Side-chain fit in a minibinder designed against a Massilia hyperosmotically inducible protein

The starting design was a helical minibinder of 74 residues, directed at a hyperosmotically inducible protein from Massilia, or possibly a single domain of it. All structures and outcomes were computed rather than measured, with each effect judged by comparing predicted interfaces.

Target sequence: MSGNGGPVAQYVDDATITAGVKAAILRESTLKVAEINVETEQGVVQLSGYVGSADSVAAAASVARTVKGVKSVKNDLRLK

Starting design: PSRAEIRRRIERLARALERARERLRHAPIPDAVRSGAEDALRALEERRDRITSEDTLPELYDVLAVFQRTLAAH

This is the structural model for those sequences.
């Protein structure tokens, strides 16, 4: 059980954020969520993996930023 | 996989999503968590309706697994 201590105006834990980011990526017909690893730590989403185009690299980060609870996105996606 | 096999996998997924939606309706989770979980489930349902190839099924199972873990954590 982790302790309390952060802002609590709206609580969304990292697992919920990860689910939301994967769902948002899933909605994008040009993205393949199976190619994109999503890890969330304290609201910071890290994207990694190999995708087929530079447009997909940019789109994945843009989509992730729209998800409730996401504070920032580290885009480590690479072209394959 | 054949089109018939893909259809059967879609039907199996549809049933799992119906059960997941019922669990979400009654889950004792905070409103903020519920909102995120609802978005994830809706995306799964929308994608289920558009499955056109085998390369989308692993994506759906991956997202469903994360959704299930999110509910289990609460």
């Amino acid at each position: 059980m982790s302790g309390n201590g952060g802002p609590v105006a709206q609580y969304v834990d990292d697992a919920t954020i990860t689910a939301g980011v994967k769902a948002a990526i899933l909605r994008e017909s040009t993205l393949k969520v199976a190619e994109i690893n999503v890890e969330t730590e304290q609201g910071v989403v890290q994207l990694s993996g190999y995708v087929g185009s530079a447009d997909s690299v940019a789109a994945a980060a843009s989509v992730a930023r729209t998800v409730k609870g996401v504070k920032s996105v580290k885009n480590d996606l690479r072209l394959k | 996989p054949s089109r018939a096999e893909i259809r059967r996998r879609i039907e199996r997924l549809a049933r799992a999503l119906e059960r997941a939606r019922e669990r979400l309706r009654h889950a004792p989770i905070p409103d903020a968590v519920r909102s995120g979980a609802e978005d994830a489930l809706r995306a799964l349902e929308e994608r289920r309706d558009r499955i056109t190839s085998e390369d989308t099924l692993p994506e759906l199972y991956d997202v469903l697994a994360v959704f299930q873990r999110t509910l289990a954590a609460h």

The binder laid its second and third helices against a mostly helical stretch of the target. From helix 2, Ala43 rested on target Ala23 and Arg27, and Glu46 formed a salt bridge with that arginine. Binder Leu44, Arg47, Leu60 and Val63 gathered around target Leu26. Along helix 3, Glu59 hydrogen-bonded to the backbone of target Val33, Val66 lay against target Ala19 and Lys22, and Thr70 and His74 made hydrogen bonds to the target's Ala15 backbone and Asp13, respectively.

1. Arg47Gln, in helix 2, was predicted to leave affinity about where it was. Glutamine lay against target Leu26 as arginine had, suggesting that this contact did not need a positive charge. The starting design was retained.

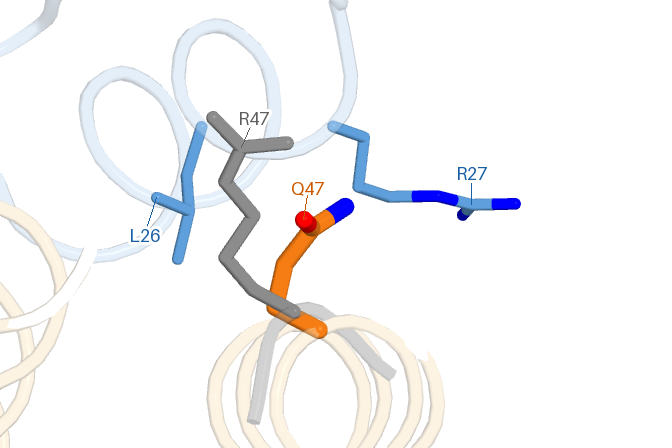
Arg47Gln is shown with the old side chain in gray, the new one in orange, and target Leu26 and Arg27 in blue. Only one of the repeated predictions is pictured each time, with dashes for its possible hydrogen bonds; the text counts only contacts that most of the models share.

2. Val66Ala, in helix 3, was predicted to stabilize the complex greatly. Valine had touched target Ala19 and Lys22, whereas alanine kept only the Ala19 contact. The contacts alone did not explain the gain, but alanine favors a helix more than valine does, and its small size may have let the helices settle together. This variant became the best design so far.

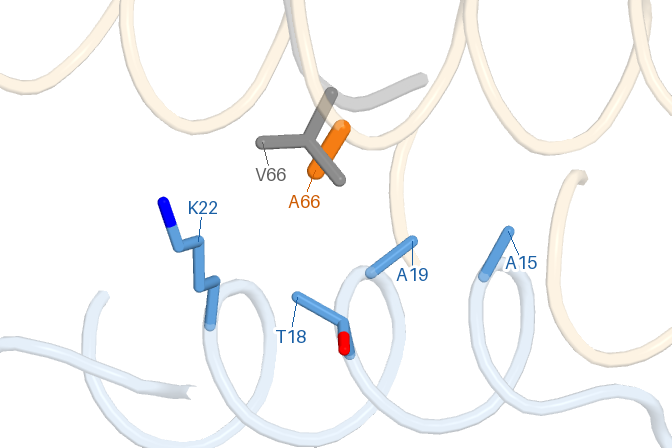
Val66Ala is shown with target Ala15, Thr18, Ala19 and Lys22.

3. Ala32Leu, in helix 2, came out level with the best design so far in the prediction. Alanine had only grazed target Val12, while leucine lay against Gln10 and Val12 and made a backbone hydrogen bond with Gln10. Hydrogen bonds also appeared from binder Ser35 to target Lys68 and from binder His74 to target Asp13. These additions brought no evident benefit, and the substitution was dropped.

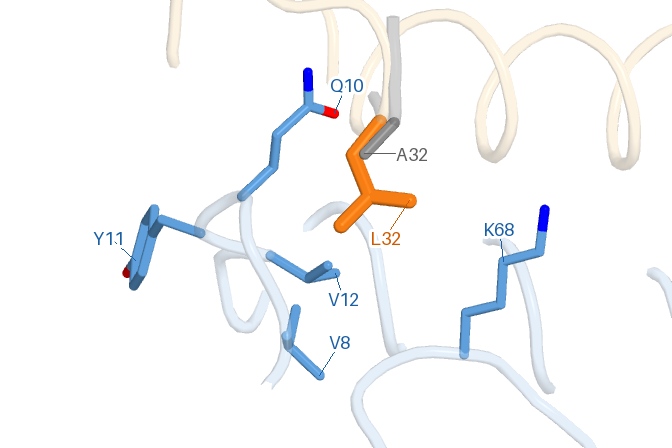
Ala32Leu is shown near target Gln10, Tyr11, Val12 and Lys68.

4. Ala40Tyr, in helix 2, was expected to reduce affinity sharply. Alanine had lightly touched target Ala19 and Ala23, and with tyrosine the binder could not be placed reliably. The aromatic ring was probably too large for the space between the helices.

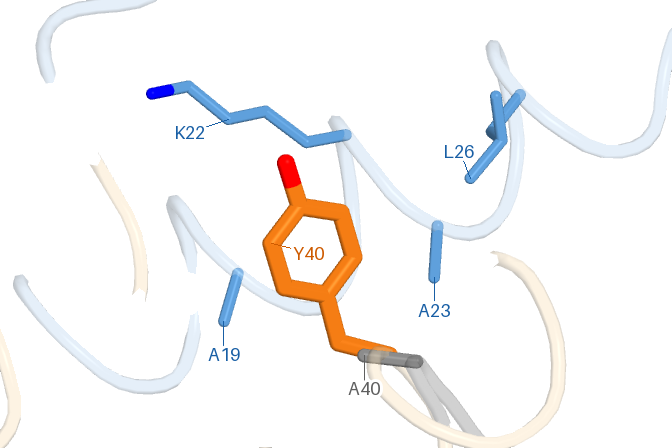
Ala40Tyr is shown with target Ala19, Lys22, Ala23 and Leu26.

5. With Glu59Lys, in helix 3, the design fell far behind in the prediction. Glutamate had lain along target Lys32, Val33 and Ala34, hydrogen-bonding to the backbone of Val33 and Ala34. The lysine variant had no dependable docked structure. Lysine's charged amine cannot accept hydrogen bonds from backbone amides, and it may also have been repelled by target Lys32.

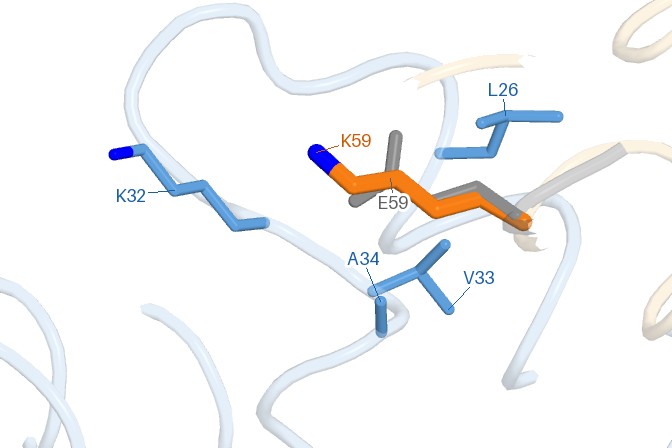
Glu59Lys is shown with target Leu26, Lys32, Val33 and Ala34.

6. The helix 3 variant Ala66Ser/Ala73Gln was expected to be a weaker binder than the best design so far. Ser66 kept the contact with target Ala19 and added a hydrogen bond to Lys22. Gln73 brushed target Asp13, as alanine had, and also Ala15, while binder His74 gained a hydrogen bond to Asp13. Removing water from a serine hydroxyl may have cost more than its new bond returned, although the loss could not be assigned to either substitution alone.

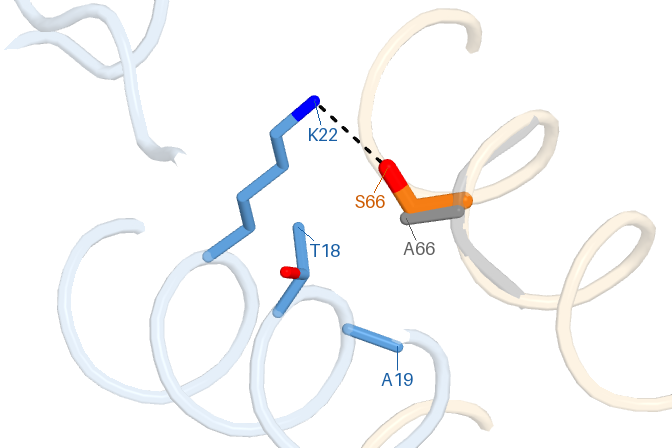
Ala66Ser is shown with target Thr18, Ala19 and Lys22.

7. Ala40Val was expected to enhance affinity substantially. Where alanine had scarcely reached target Ala19 and Ala23, valine packed against both. These alanines lie a helical turn apart and offer a shallow nonpolar surface, which valine's methyl groups appeared to fit well. The substitution joined Val66Ala in the best design so far.

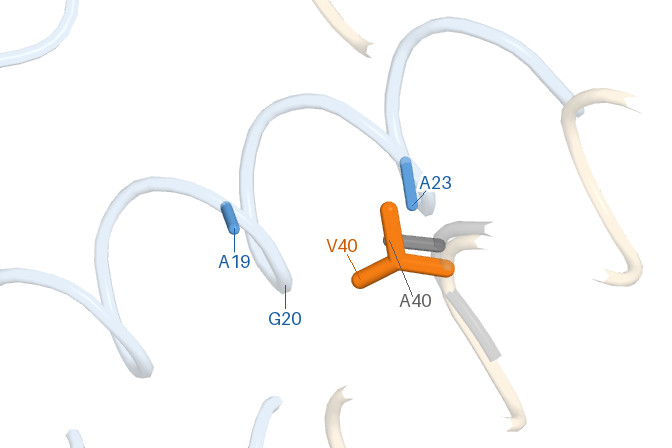
Ala40Val is shown with target Ala19, Gly20 and Ala23.

8. Ala43Trp, in helix 2, was predicted to destabilize the complex severely. Alanine had sat directly against target Ala23 and Arg27, and no convincing arrangement emerged with tryptophan. A site already filled by a methyl group probably had no room for an indole ring.

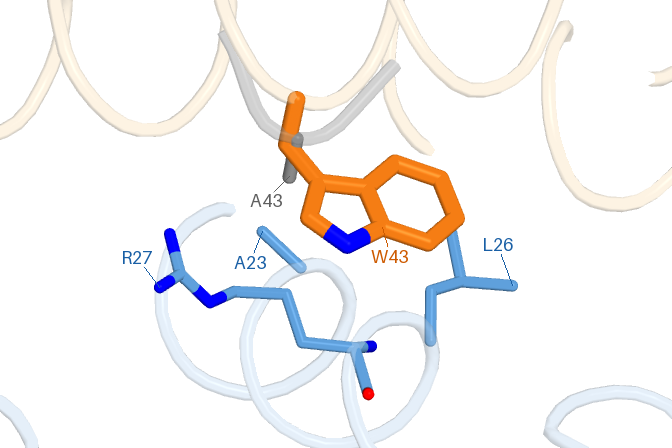
Ala43Trp is shown with target Ala23, Leu26 and Arg27.

9. Val63Ile, in helix 3, came out far behind in the prediction. Valine had nestled among target Lys22, Ala23, Leu26 and Val33, whereas the isoleucine variant's position on the target was uncertain. Isoleucine is also nonpolar and branched, so the likely difficulty was its extra carbon in an already snug site.

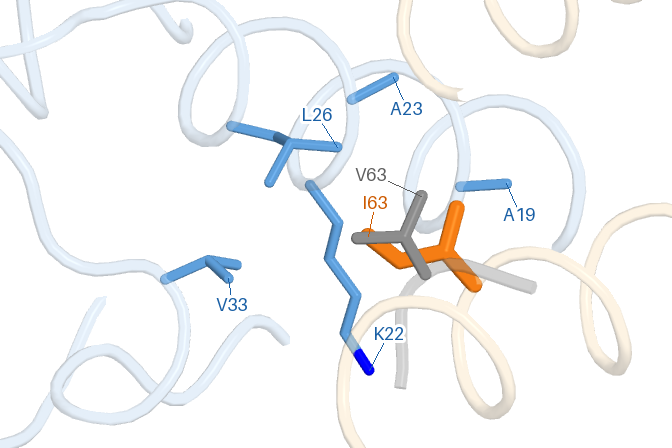
Val63Ile is shown with target Ala19, Lys22, Ala23, Leu26 and Val33.

10. Ala32Met/Val40Met was expected to give a much weaker binder. Met32 lay against target Gln10 and Val12, where alanine had skimmed Tyr11 and Val12. Met40 touched target Gly20 as well as Ala19 and Ala23, but binder Val63 lost its contact with target Val33. The longer side chain at position 40 may have wedged the helices apart, in keeping with the tyrosine result, though neither methionine was tested alone.

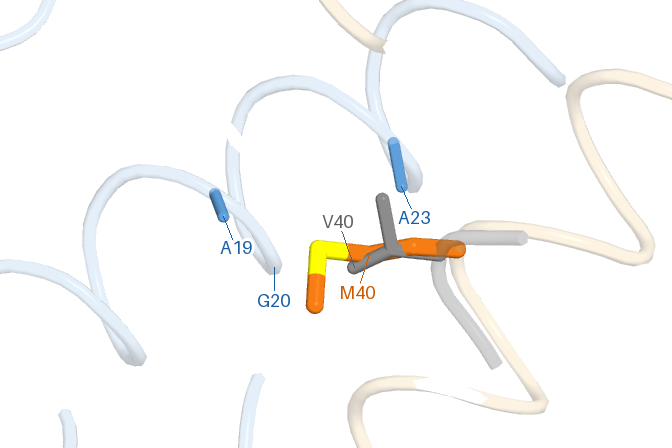
Val40Met is shown with target Ala19, Gly20 and Ala23.

11. For Ala43Arg, a large reduction in affinity was predicted. Alanine's close fit against target Ala23 and Arg27 gave way to a complex that could not be modelled with confidence. Bulk was a plausible cause, as with tryptophan, perhaps compounded by a positive charge beside target Arg27.

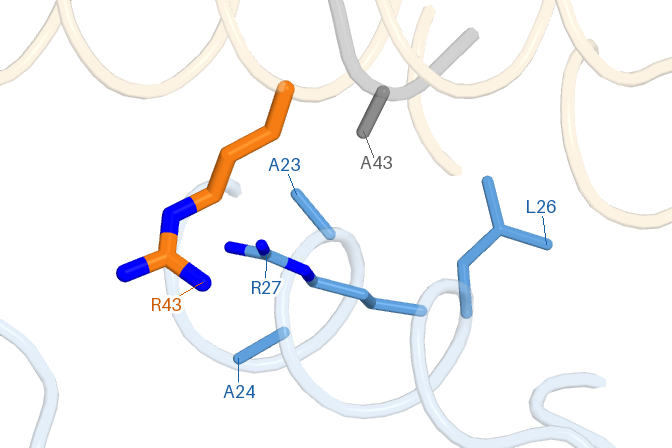
Ala43Arg is shown with target Ala23, Ala24, Leu26 and Arg27.

12. Arg69Trp, in helix 3, was predicted to destabilize the complex. Arginine had stood near the similarly charged target Lys22, and tryptophan made only glancing contact with target Ala15. Removing an apparent repulsion therefore did not help, and the contacts offered no clear reason for the loss.

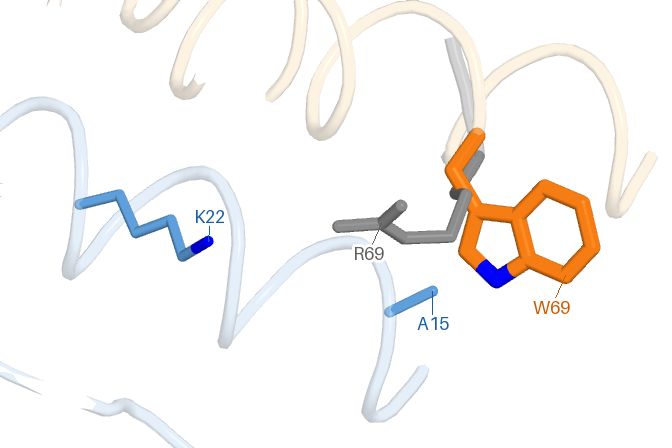
Arg69Trp is shown with target Ala15 and Lys22.

13. Glu59Leu was expected to weaken binding greatly. Leucine still lay against target Lys32, Val33 and Ala34, but glutamate's hydrogen bonds to the backbone were gone. This suggested that the site needed a polar partner for its amides, which nonpolar packing could not replace.

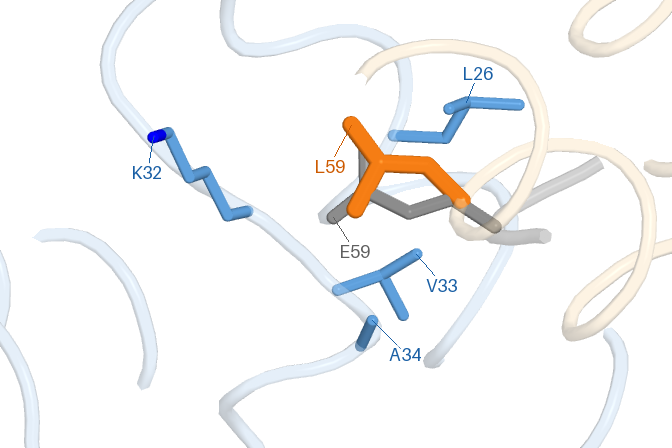
Glu59Leu is shown with target Leu26, Lys32, Val33 and Ala34.

14. Ala43Leu/Arg47Ala finished far behind the best design so far in the prediction. Leu43 reached target Ala24 in addition to Ala23 and Arg27. Ala47 touched target Leu26 and Arg27 but lacked the hydrogen bond that arginine had made to the Leu26 backbone. Elsewhere, binder Val40 lost contact with target Ala23, Glu59 lost its bond to target Val33, and Asp62 lost a salt bridge with target Lys22. Such widespread losses suggested a displaced binder, although the substitutions' separate effects were unresolved.

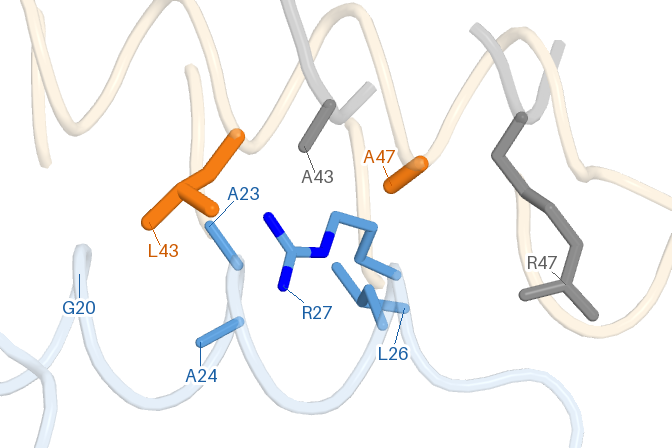
Ala43Leu/Arg47Ala is shown with target Gly20, Ala23, Ala24, Leu26 and Arg27.

15. Ala37Leu/Leu44Met, both in helix 2, made no appreciable difference to predicted stability. Leu37 just reached target Ala19, where alanine had had no steady contact, and Met44 touched target Leu26 as lightly as leucine had. Binder Thr70 gained packing against target Ala15. Both substituted positions seemed marginal to the interface, and the pair was not kept.

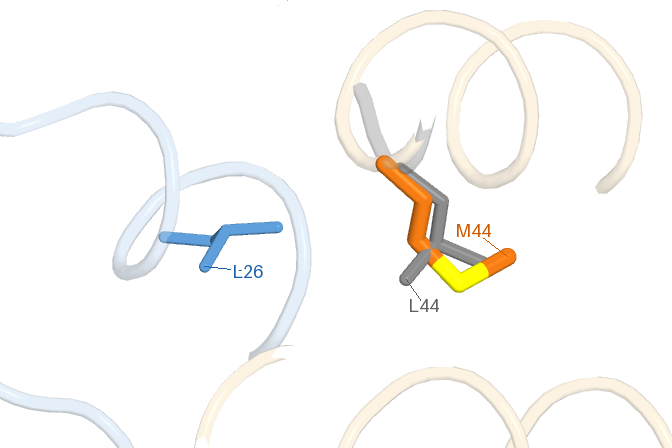
Leu44Met is shown with target Leu26.

16. Glu59Ile was predicted to be strongly destabilizing. No trustworthy binding geometry replaced the one in which glutamate had bonded to the backbone of target Val33 and Ala34. Like those of lysine and leucine, the isoleucine side chain offered no hydrogen-bond acceptor, which was the simplest common explanation.

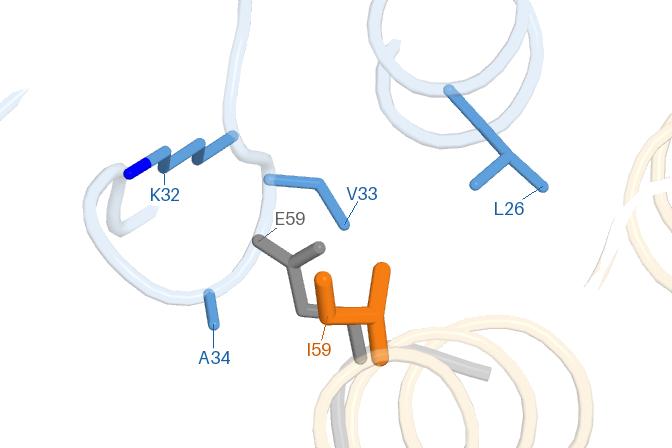
Glu59Ile is shown with target Leu26, Lys32, Val33 and Ala34.

17. Ala37Leu/Glu59Asp came out ahead in the prediction. Leu37 again only grazed target Ala19. Asp59 kept the backbone hydrogen bonds to target Val33 and Ala34 and the packing against Lys32 and Val33, though not against Ala34. Binder Leu44, Asp62 and Ala66 gained packing against target Leu26, Ala34 and Lys22, respectively. The shorter acidic side chain may have drawn the surfaces closer, but aspartate was not tested alone. Both substitutions were carried into the best design so far.

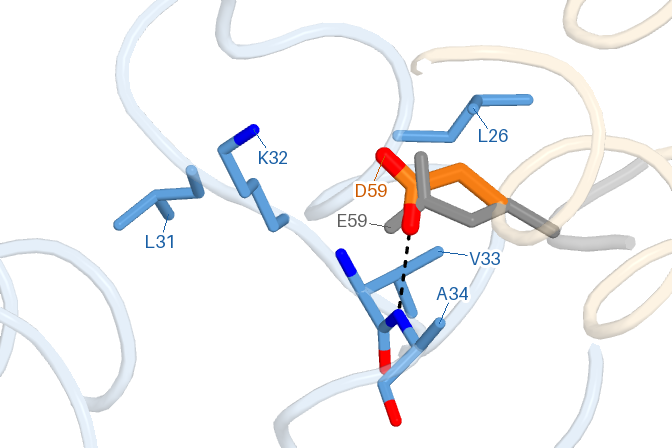
Glu59Asp is shown with target Leu26, Leu31, Lys32, Val33 and Ala34.

18. Leu60Met/Arg69Tyr, in helix 3, was expected to bind about as well as the best design so far. Met60 touched target Leu26 more lightly than leucine had, while Tyr69 rested on target Ala15 and removed the positive charge near Lys22. Binder Asp62 shifted from target Ala34 to Val33, Ala66 lost contact with target Lys22, and Arg42 no longer lay close to target Arg27. Gains and losses may have cancelled, and the pair was not adopted.

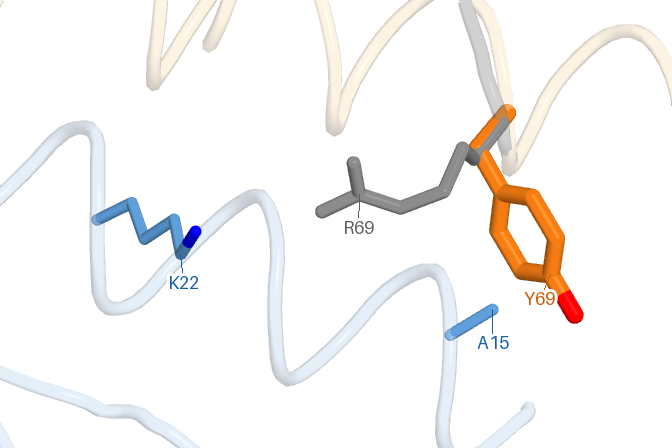
Arg69Tyr is shown with target Ala15 and Lys22.

19. Gly36Gln, in helix 2, left the expected affinity essentially unchanged. Glycine had hardly met target Thr16, whereas glutamine lay against Thr16 and Gly20. Binder Asp39 gained a backbone hydrogen bond with target Arg27, but Asp59 lost its bond to target Val33, possibly offsetting the additions. Glycine was retained.

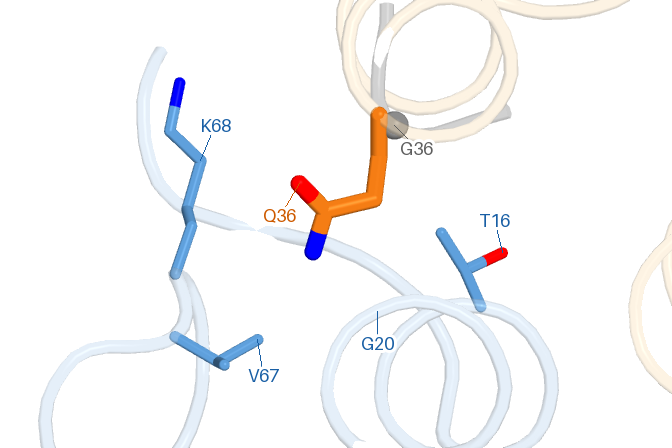
Gly36Gln is shown with target Thr16, Gly20, Val67 and Lys68.

The best design overall was variant 17, which carried Ala37Leu/Ala40Val/Glu59Asp/Val66Ala and was expected to be a much stronger binder than the starting design.

Final design: PSRAEIRRRIERLARALERARERLRHAPIPDAVRSGLEDVLRALEERRDRITSEDTLPDLYDVLAAFQRTLAAH

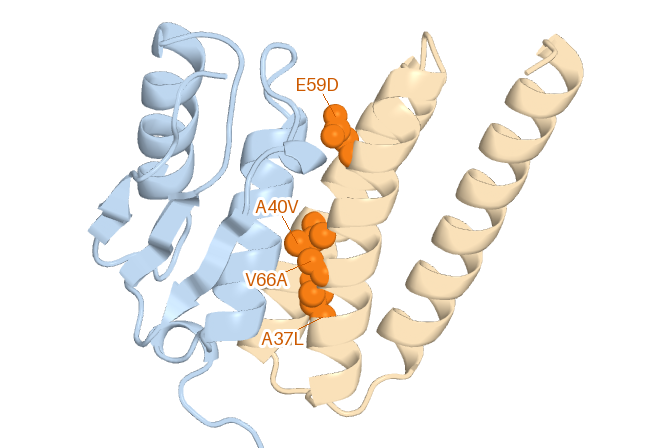
The whole final complex is shown with the target in pale blue, the binder in pale orange, and the side chains that differ from the start as orange spheres.

For this target, the predictions favored compact nonpolar side chains facing the helix that bears Ala19, Ala23 and Leu26. The preferred binder residues were valine at 40, alanine at 43, valine at 63 and alanine at 66. Size appeared to need close matching, since valine was much better than alanine at 40 and the reverse held at 66. At binder position 59, the predictions favored a carboxylate able to accept hydrogen bonds from the backbone of target Val33 and Ala34, with aspartate, accompanied by Leu37, faring best.

Around this core, the final model placed binder Leu44, Arg47 and Leu60 against target Leu26. Binder Asp39 and Glu46 formed salt bridges with target Arg27, Asp62 paired with target Lys22, and Thr70 hydrogen-bonded to the backbone of target Ala15, although these acidic residues and the threonine were never varied. The predictions argued against larger side chains at the core positions and against a nonpolar or positive residue at 59. They gave no clear reward for extra contacts at the margins, from positions 32, 36 or 69.